Student: The binder covers several strands of its target, a Bacteroidota secretion system C-terminal sorting domain, along with an adjoining loop.

The target is: MKYKGNILVRQKLIALDVFPNPATTQVSFVLPEHQANTGHQALLRIFDLSGKQMAQIQVRDGKAVWNCGTIKPGLYVYSTALNGQKITGKIVVKQ

The starting nanobody is: QVQLVESGGGLVQPGRSLRLSCAASGYTISDSMMAWYRQAPGKQRELVASITSDGDTYYADSVKGRFTISRDNGKNTVYLQMNSLKPEDTAVYYCNVDFGDYWGQGTQVTVSS

This is the structural model for those sequences.
């Protein structure tokens, strides 16, 4: 929630496209063009469910790529913060 | 500003149950992965359970079938239901967000034989 003057303005959700999911060799994380102001400190982390960090990727020009071709098949979690909004989700890696 | 406050620990006999709570303030957990860790005397902190924002769970083998992680996003709280407690479960239990560097203060669970 943000304030502007005396009016509370609800912050819009940031849409992050994550594909392919399931993935075999790589996963792309892409912001729509109209949300491009979100790039400065966007660091994307990926974990397995046991808490092991698998990757840390800087989002550049609204995009990040995770190379997962050697990663054990299974369920993984990504996390990033864009404009103070935490964005998380799941990735299924398969062979 | 972000606070994670664990509660519900105590001294119990083997075979009994406890329910731990972790209330978050200054941070909305609804889009976050949440986890419980524990640390026994003389041992490294270990992951006990985790839950994704949409409800998928992971459990360490030592607690699988006995412990259940859950979340109530409306109360900004995550829980750990601990059934069939064993002396080996004795530890300080910690709540953590997104496998990050922020931790609560911990709550002591002691299971005495």
């Amino acid at each position: 929630m943000k304030y502007k003057g005396n009016i509370l303005v609800r912050q819009k959700l940031i849409a992050l496209d994550v594909f392919p999911n399931p993935a075999t060799t790589q996963v792309s994380f892409v912001l729509p063009e109209h949300q491009a102001n979100t790039g400065h400190q966007a660091l994307l982390r990926i974990f397995d469910l046991s808490g092991k960090q698998m990757a840390q990727i800087q989002v550049r020009d609204g995009k990040a790529v995770w190379n997962c071709g050697t990663i054990k098949p299974g369920l993984y979690v990504y996390s990033t913060a864009l404009n103070g909004q935490k964005i998380t989700g799941k990735i299924v890696v398969k062979q | 500003q972000v606070q994670l406050v664990e509660s519900g620990g105590g001294l119990v006999q083997p075979g009994r149950s406890l329910r731990l709570s972790c209330a978050a303030s200054g941070y909305t957990i609804s889009d976050s992965m949440m986890a419980w860790y524990r640390q026994a005397p003389g041992k490294q902190r270990e992951l006990v359970a985790s839950i994704t924002s949409d409800g998928d769970t992971y459990y360490a083998d030592s607690v699988k079938g006995r412990f259940t992680i859950s979340r109530d996003n409306g109360k900004n709280t995550v829980y750990l239901q601990m059934n069939s407690l064993k002396p080996e479960d004795t530890a300080v239990y910690y709540c953590n967000v997104d496998f990050g560097d922020y931790w609560g203060q911990g709550t002591q669970v002691t299971v005495s034989s």

How are changes judged?

Tutor: Structures and outcomes alike come from prediction, with nothing measured in a lab. Each mutant is compared with the parent, the best design so far. Numbering is sequential along each chain, without antibody conventions.

Student: Take D54→Y/F99→G. In the binder's CDR2, D54 forms a salt bridge with target K90, while F99 in CDR3 rests against target F47, L49, S50 and G51.

Tutor: The mutant ranks lower, with no reliable pose. It gives up both a charge pair and a large hydrophobic side chain, and either could matter.

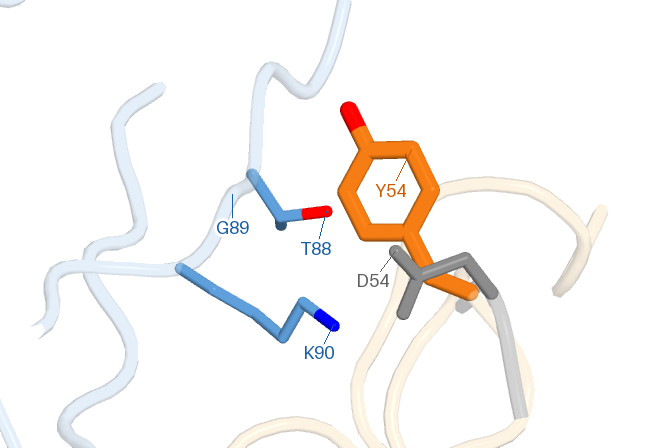
D54→Y on the parent's pose near target T88, G89 and K90, with the old side chain gray, the new orange and target residues blue. Throughout, dashed lines are the polar contacts of just the one model drawn; the text follows the consensus of the predictions, so the two can differ.

Student: And Y58→S? This CDR2 tyrosine lies against the target's loop residues L49 and S50.

Tutor: The modelled interface deteriorates, and the binder's placement becomes uncertain. Serine is probably too small to cover the loop as a ring does.

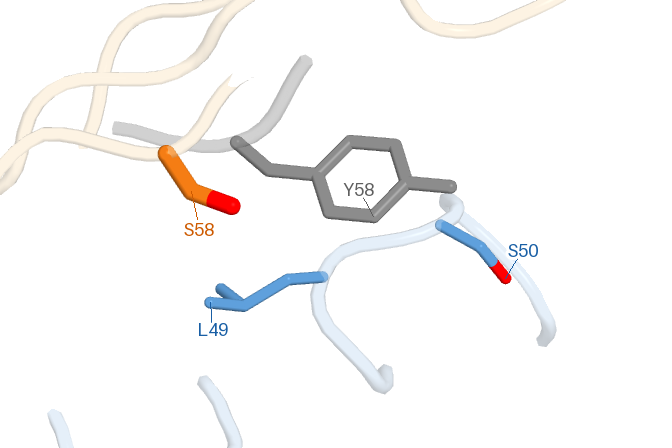
Y58→S beside target L49 and S50.

Student: What about D54→L/D56→Q? Both CDR2 aspartates pair with target K90, and D56 also touches L75.

Tutor: That is a predicted loss, without a dependable pose. Neutralizing both acids plausibly leaves the lysine without a charged partner.

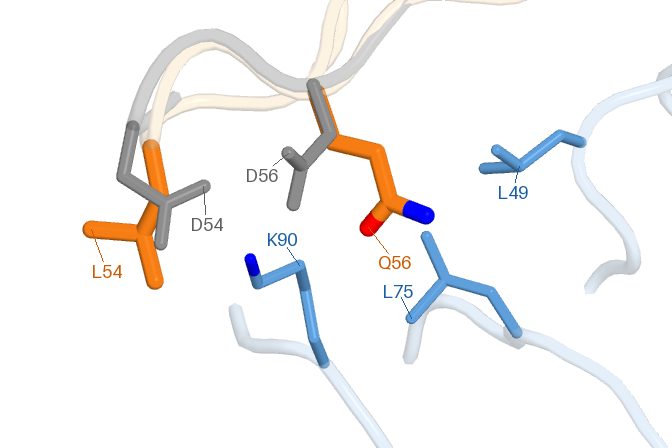
D54→L/D56→Q on the parent's pose, with target L49, L75 and K90.

Student: In CDR1, S32 only grazes target K86, and M33 only grazes V77. What does S32→L/M33→W do?

Tutor: It brings a large predicted gain and becomes the parent. L32 still only brushes K86, but W33 hydrogen-bonds to the target's L49 backbone and packs against G51. Binder D98 gains a hydrogen bond to S79, and F99 trades target L49 and S50 for V77. Tryptophan may suit this spot because glycine leaves room for a broad ring and its NH can bond to backbone, though the two changes aren't separated.

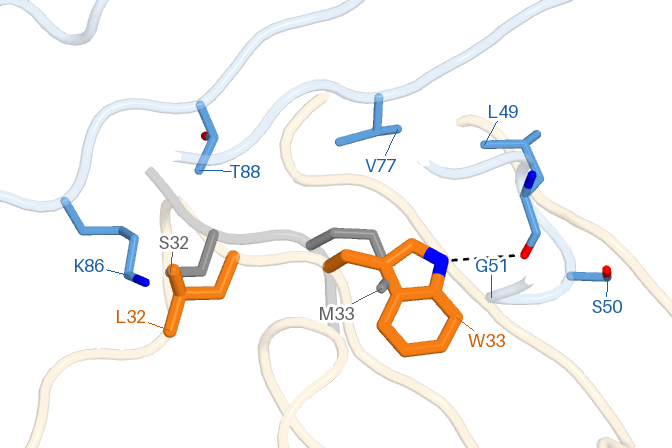
S32→L/M33→W with target L49, G51, V77 and K86.

Student: Next is T57→W/F99→D. Binder T57 scarcely meets target L49, and F99 now sits on F47, G51 and V77.

Tutor: The mutant ranks far lower and has no trustworthy pose. A charge should be a poor match for that nonpolar patch, but the bulky W57 could also contribute.

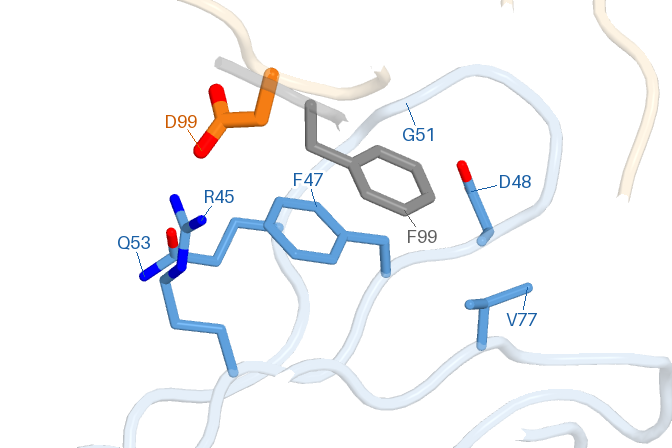
F99→D on the parent's pose, near target F47, G51 and V77.

Student: How about I29→V, at a CDR1 position with no consistent target contact?

Tutor: It is predicted to improve binding and is carried forward. V29 makes no consistent contact either, but binder S30 gains a hydrogen bond to target T88, and L32 settles against V77 and T88. Binder D31 loses its backbone bond to T88, and D98 its bond to S79. The smaller side chain may let CDR1 sit differently.

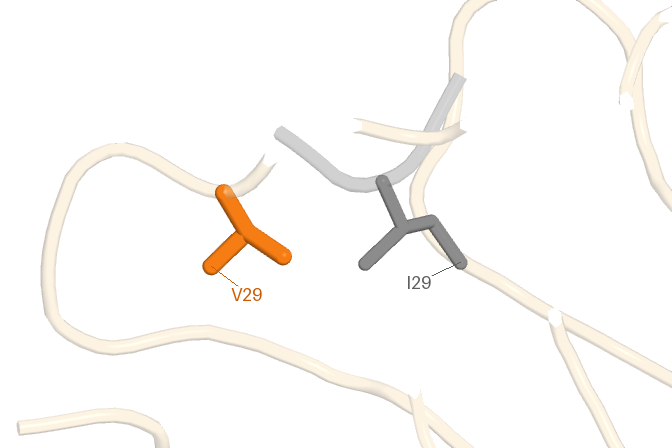
I29→V, with the old binder laid onto the new pose and no target residue close enough to draw.

Student: Consider W33→F/D98→E. Binder W33 bonds to the target's L49 backbone and touches L49 and G51. D98, in CDR3, lies against target K86 and bonds to it through backbone.

Tutor: The modelled interface deteriorates sharply, leaving no clear pose. Phenylalanine lacks the ring NH, and glutamate's extra length might disturb CDR3. Either could be responsible.

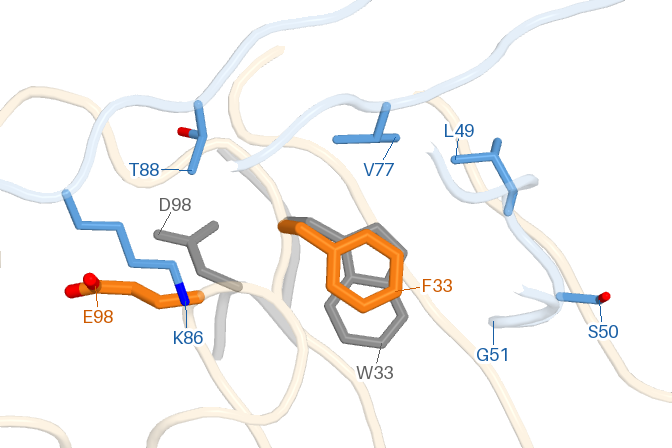
W33→F/D98→E with target L49, G51, V77 and K86.

Student: What of F99→W alone, where the binder meets target F47, G51 and V77?

Tutor: A large predicted loss follows, and the pose is unresolved. Tryptophan keeps the aromatic character, so I infer that its size or shape is a poor fit here.

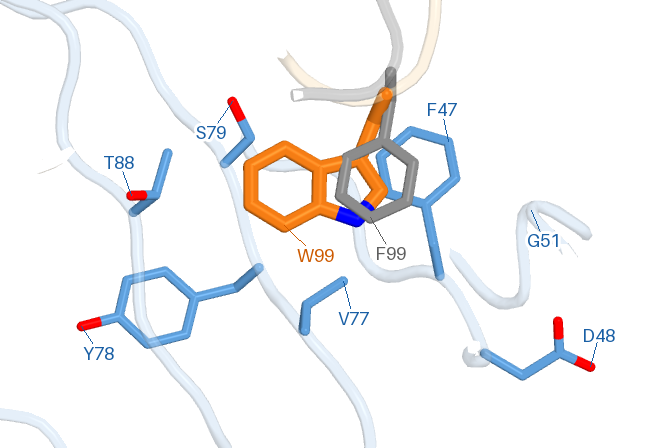
F99→W among target F47, G51 and V77.

Student: And Y58→F/D98→R? The binder's tyrosine covers target L49 and S50, and its aspartate contacts K86.

Tutor: This ranks much lower, with no convincing placement. Arginine puts a positive charge near a lysine, a plausible penalty, but this pair can't exclude a role for the missing hydroxyl.

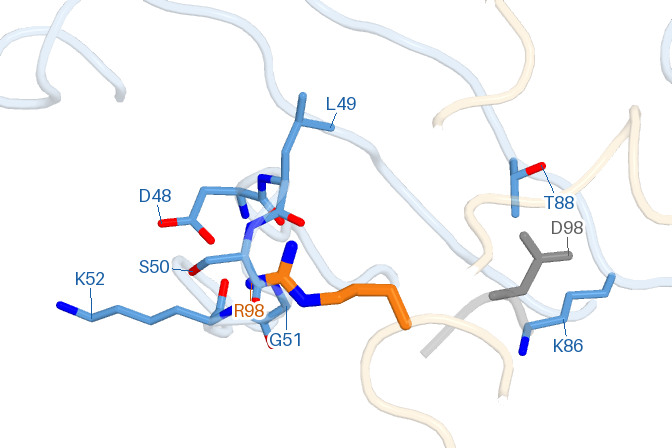
D98→R on the parent's pose, with target K86 and T88 among the residues drawn.

Student: Then W33→F/Y58→S, at two binder residues that touch target L49, with W33 also on G51 and Y58 on target S50?

Tutor: It is predicted to impair binding severely, and no firm pose emerges. Both changes probably weaken the hold on one loop. Y58→S was already unfavorable alone, so the cost of W33→F remains unclear.

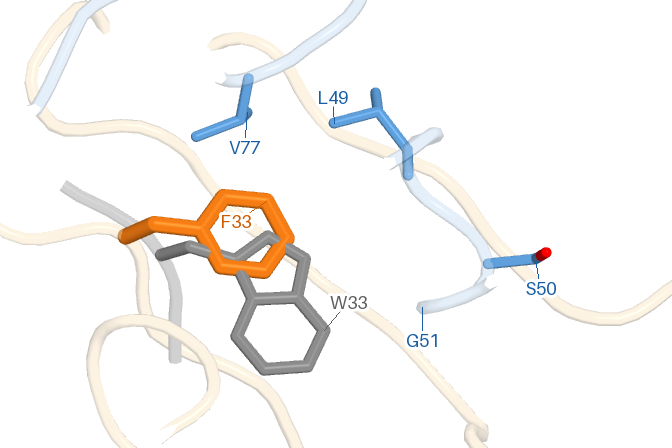
W33→F near target L49, S50, G51 and V77.

Student: What happens with S53→R/D56→E in CDR2? S53 has no regular contact, while D56 touches target L75 and pairs with K90.

Tutor: The modelled interface improves, making this the parent. E56 keeps both interactions, R53 finds no regular partner, and binder D54 stops packing on K90 while retaining its salt bridge. Glutamate might reach the lysine more comfortably, but the contacts don't explain the gain or assign it to either change.

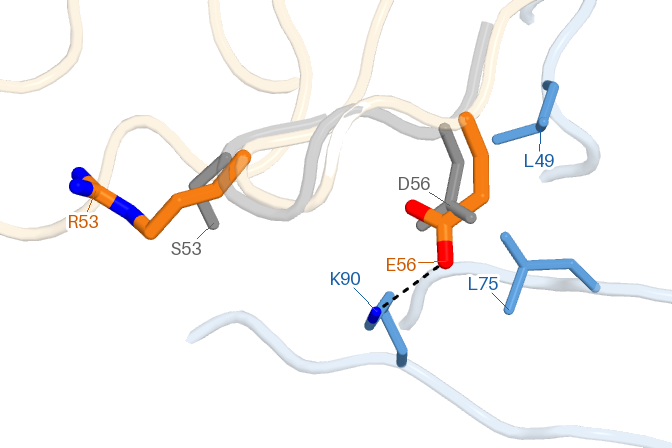
S53→R/D56→E with target L49, L75 and K90.

Student: How does S30→T/D54→I fare? Binder S30 touches and hydrogen-bonds to target T88, and D54 pairs with K90.

Tutor: It ranks far below the parent, with its pose in doubt. Threonine keeps a hydroxyl, whereas isoleucine removes a charge, so I suspect position 54, although neither change is isolated.

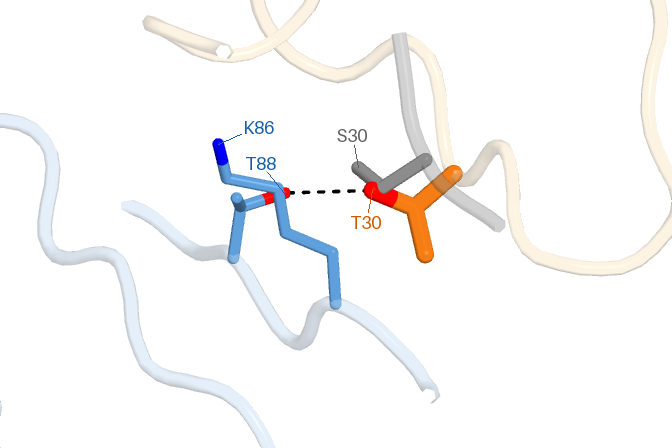
S30→T near target K86 and T88.

Student: And S30→F/Y58→H, replacing the binder's partner for target T88 and its ring on target L49 and S50?

Tutor: The predicted loss is large. H58 still lies on the loop, but F30 has no lasting contact. Binder L32 leaves K90, and D98 loses its backbone bond to K86. Salt bridges appear from binder D98 to K86 and from D101 to R45 and K86, yet don't compensate. Losing the serine's hydrogen bond may unsettle CDR1, though histidine could share the blame.

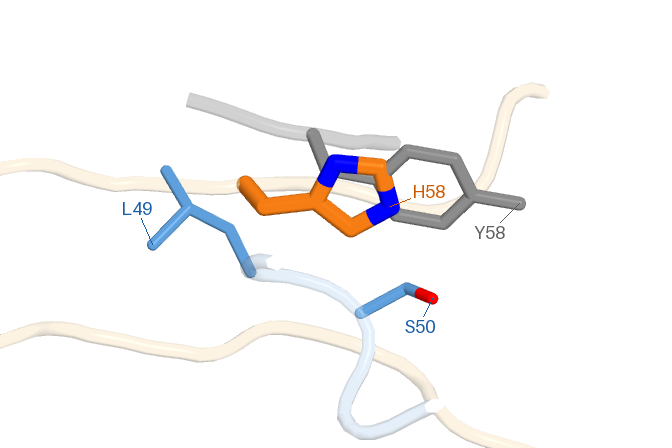
Y58→H beside target L49 and S50.

Student: What about Y58→F by itself, against the same two target residues?

Tutor: The ranking is essentially unchanged, and the parent stays. F58 makes the same contacts, suggesting that the ring matters more than the hydroxyl. That also points toward D98→R as the trouble in the earlier pair, albeit on a different parent.

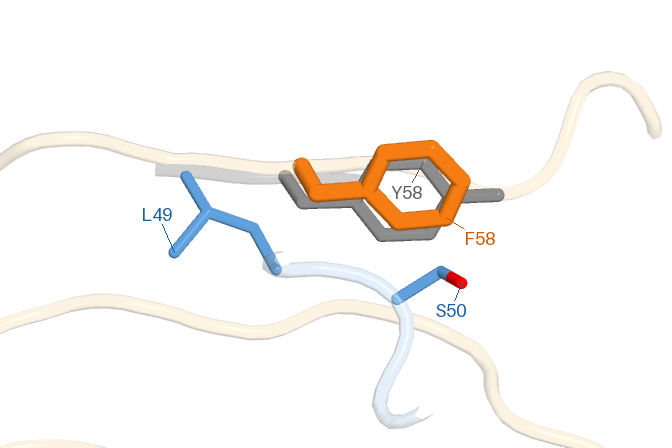
Y58→F beside target L49 and S50.

Student: G100 in CDR3 only skims target K86. What does G100→D do?

Tutor: The mutant ranks lower. D100 also only skims K86, forming no salt bridge. The contacts offer no explanation, though CDR3 may need glycine's flexibility.

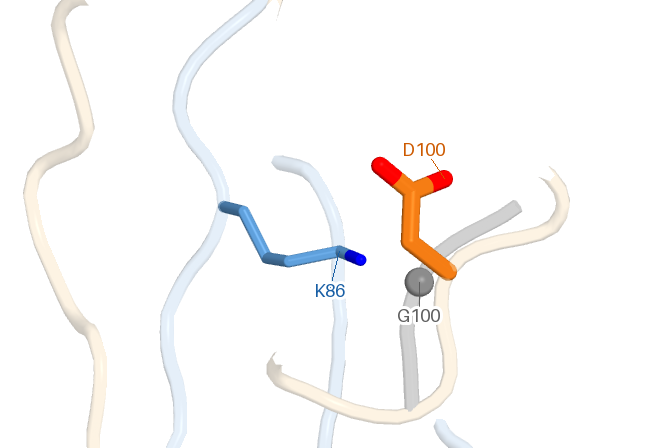
G100→D near target K86.

Student: And S50→T/D98→E? The binder's own S50, in CDR2, hydrogen-bonds to the target's L49 backbone, and D98's backbone bonds to K86.

Tutor: The modelled interface deteriorates greatly, with no credible pose. Threonine's methyl could crowd the loop. D98→E has appeared in two heavy losses, but always with another change, so its role is uncertain.

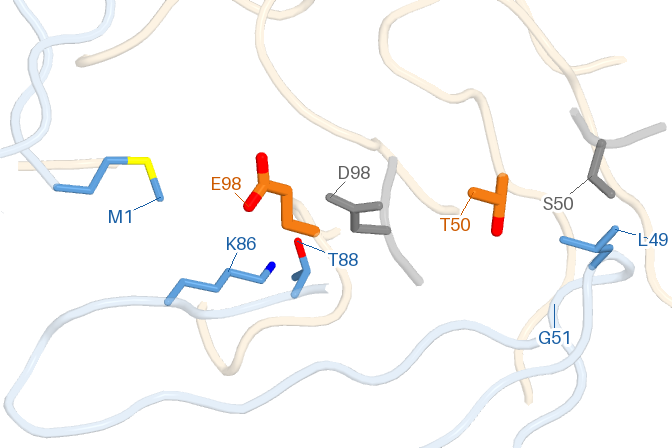
S50→T/D98→E with target L49, G51, K86 and T88.

Student: Which design comes out best overall?

Tutor: The one carrying I29→V/S32→L/M33→W/S53→R/D56→E. It ranks far above the start, although its predicted interface is only moderately confident.

Its sequence is: QVQLVESGGGLVQPGRSLRLSCAASGYTVSDLWMAWYRQAPGKQRELVASITRDGETYYADSVKGRFTISRDNGKNTVYLQMNSLKPEDTAVYYCNVDFGDYWGQGTQVTVSS

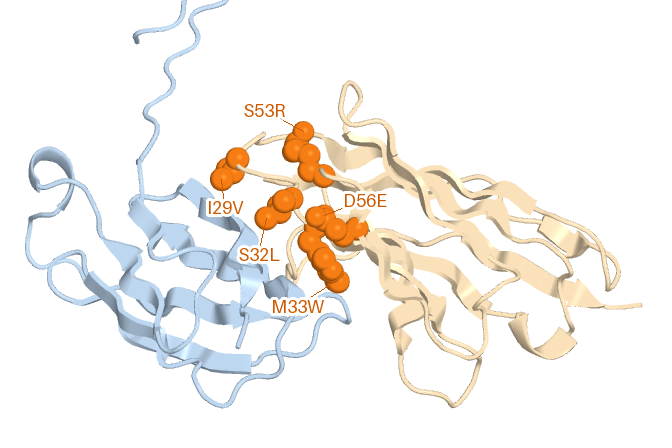
The final complex, with the target pale blue, the binder pale orange and side chains that differ from the start as orange spheres.

Student: So what does this target want from a binder?

Tutor: The predictions favor enclosing the target's L49–G51 loop. Binder W33 and S50 hydrogen-bond to its backbone, framework L47 rests against it, and position 58 covers it with a ring, either tyrosine or phenylalanine. Phenylalanine at 99 suits the patch formed by target F47, G51 and V77.

On the strands, the favored design lays L32 across target V77, T88, G89 and K90, with the smaller valine nearby at binder position 29. Binder S30 offers a hydroxyl to T88, D98 bonds through its backbone to K86, and acids at 54 and 56 pair with K90.

The single changes argue against serine at 58, tryptophan at 99 and aspartate at 100. Less certainly, since the evidence comes from pairs, the predictions favor leaving binder S30, W33, S50 and D98 alone, and avoiding glycine or aspartate at 99 or the removal of the negative charges that face K90.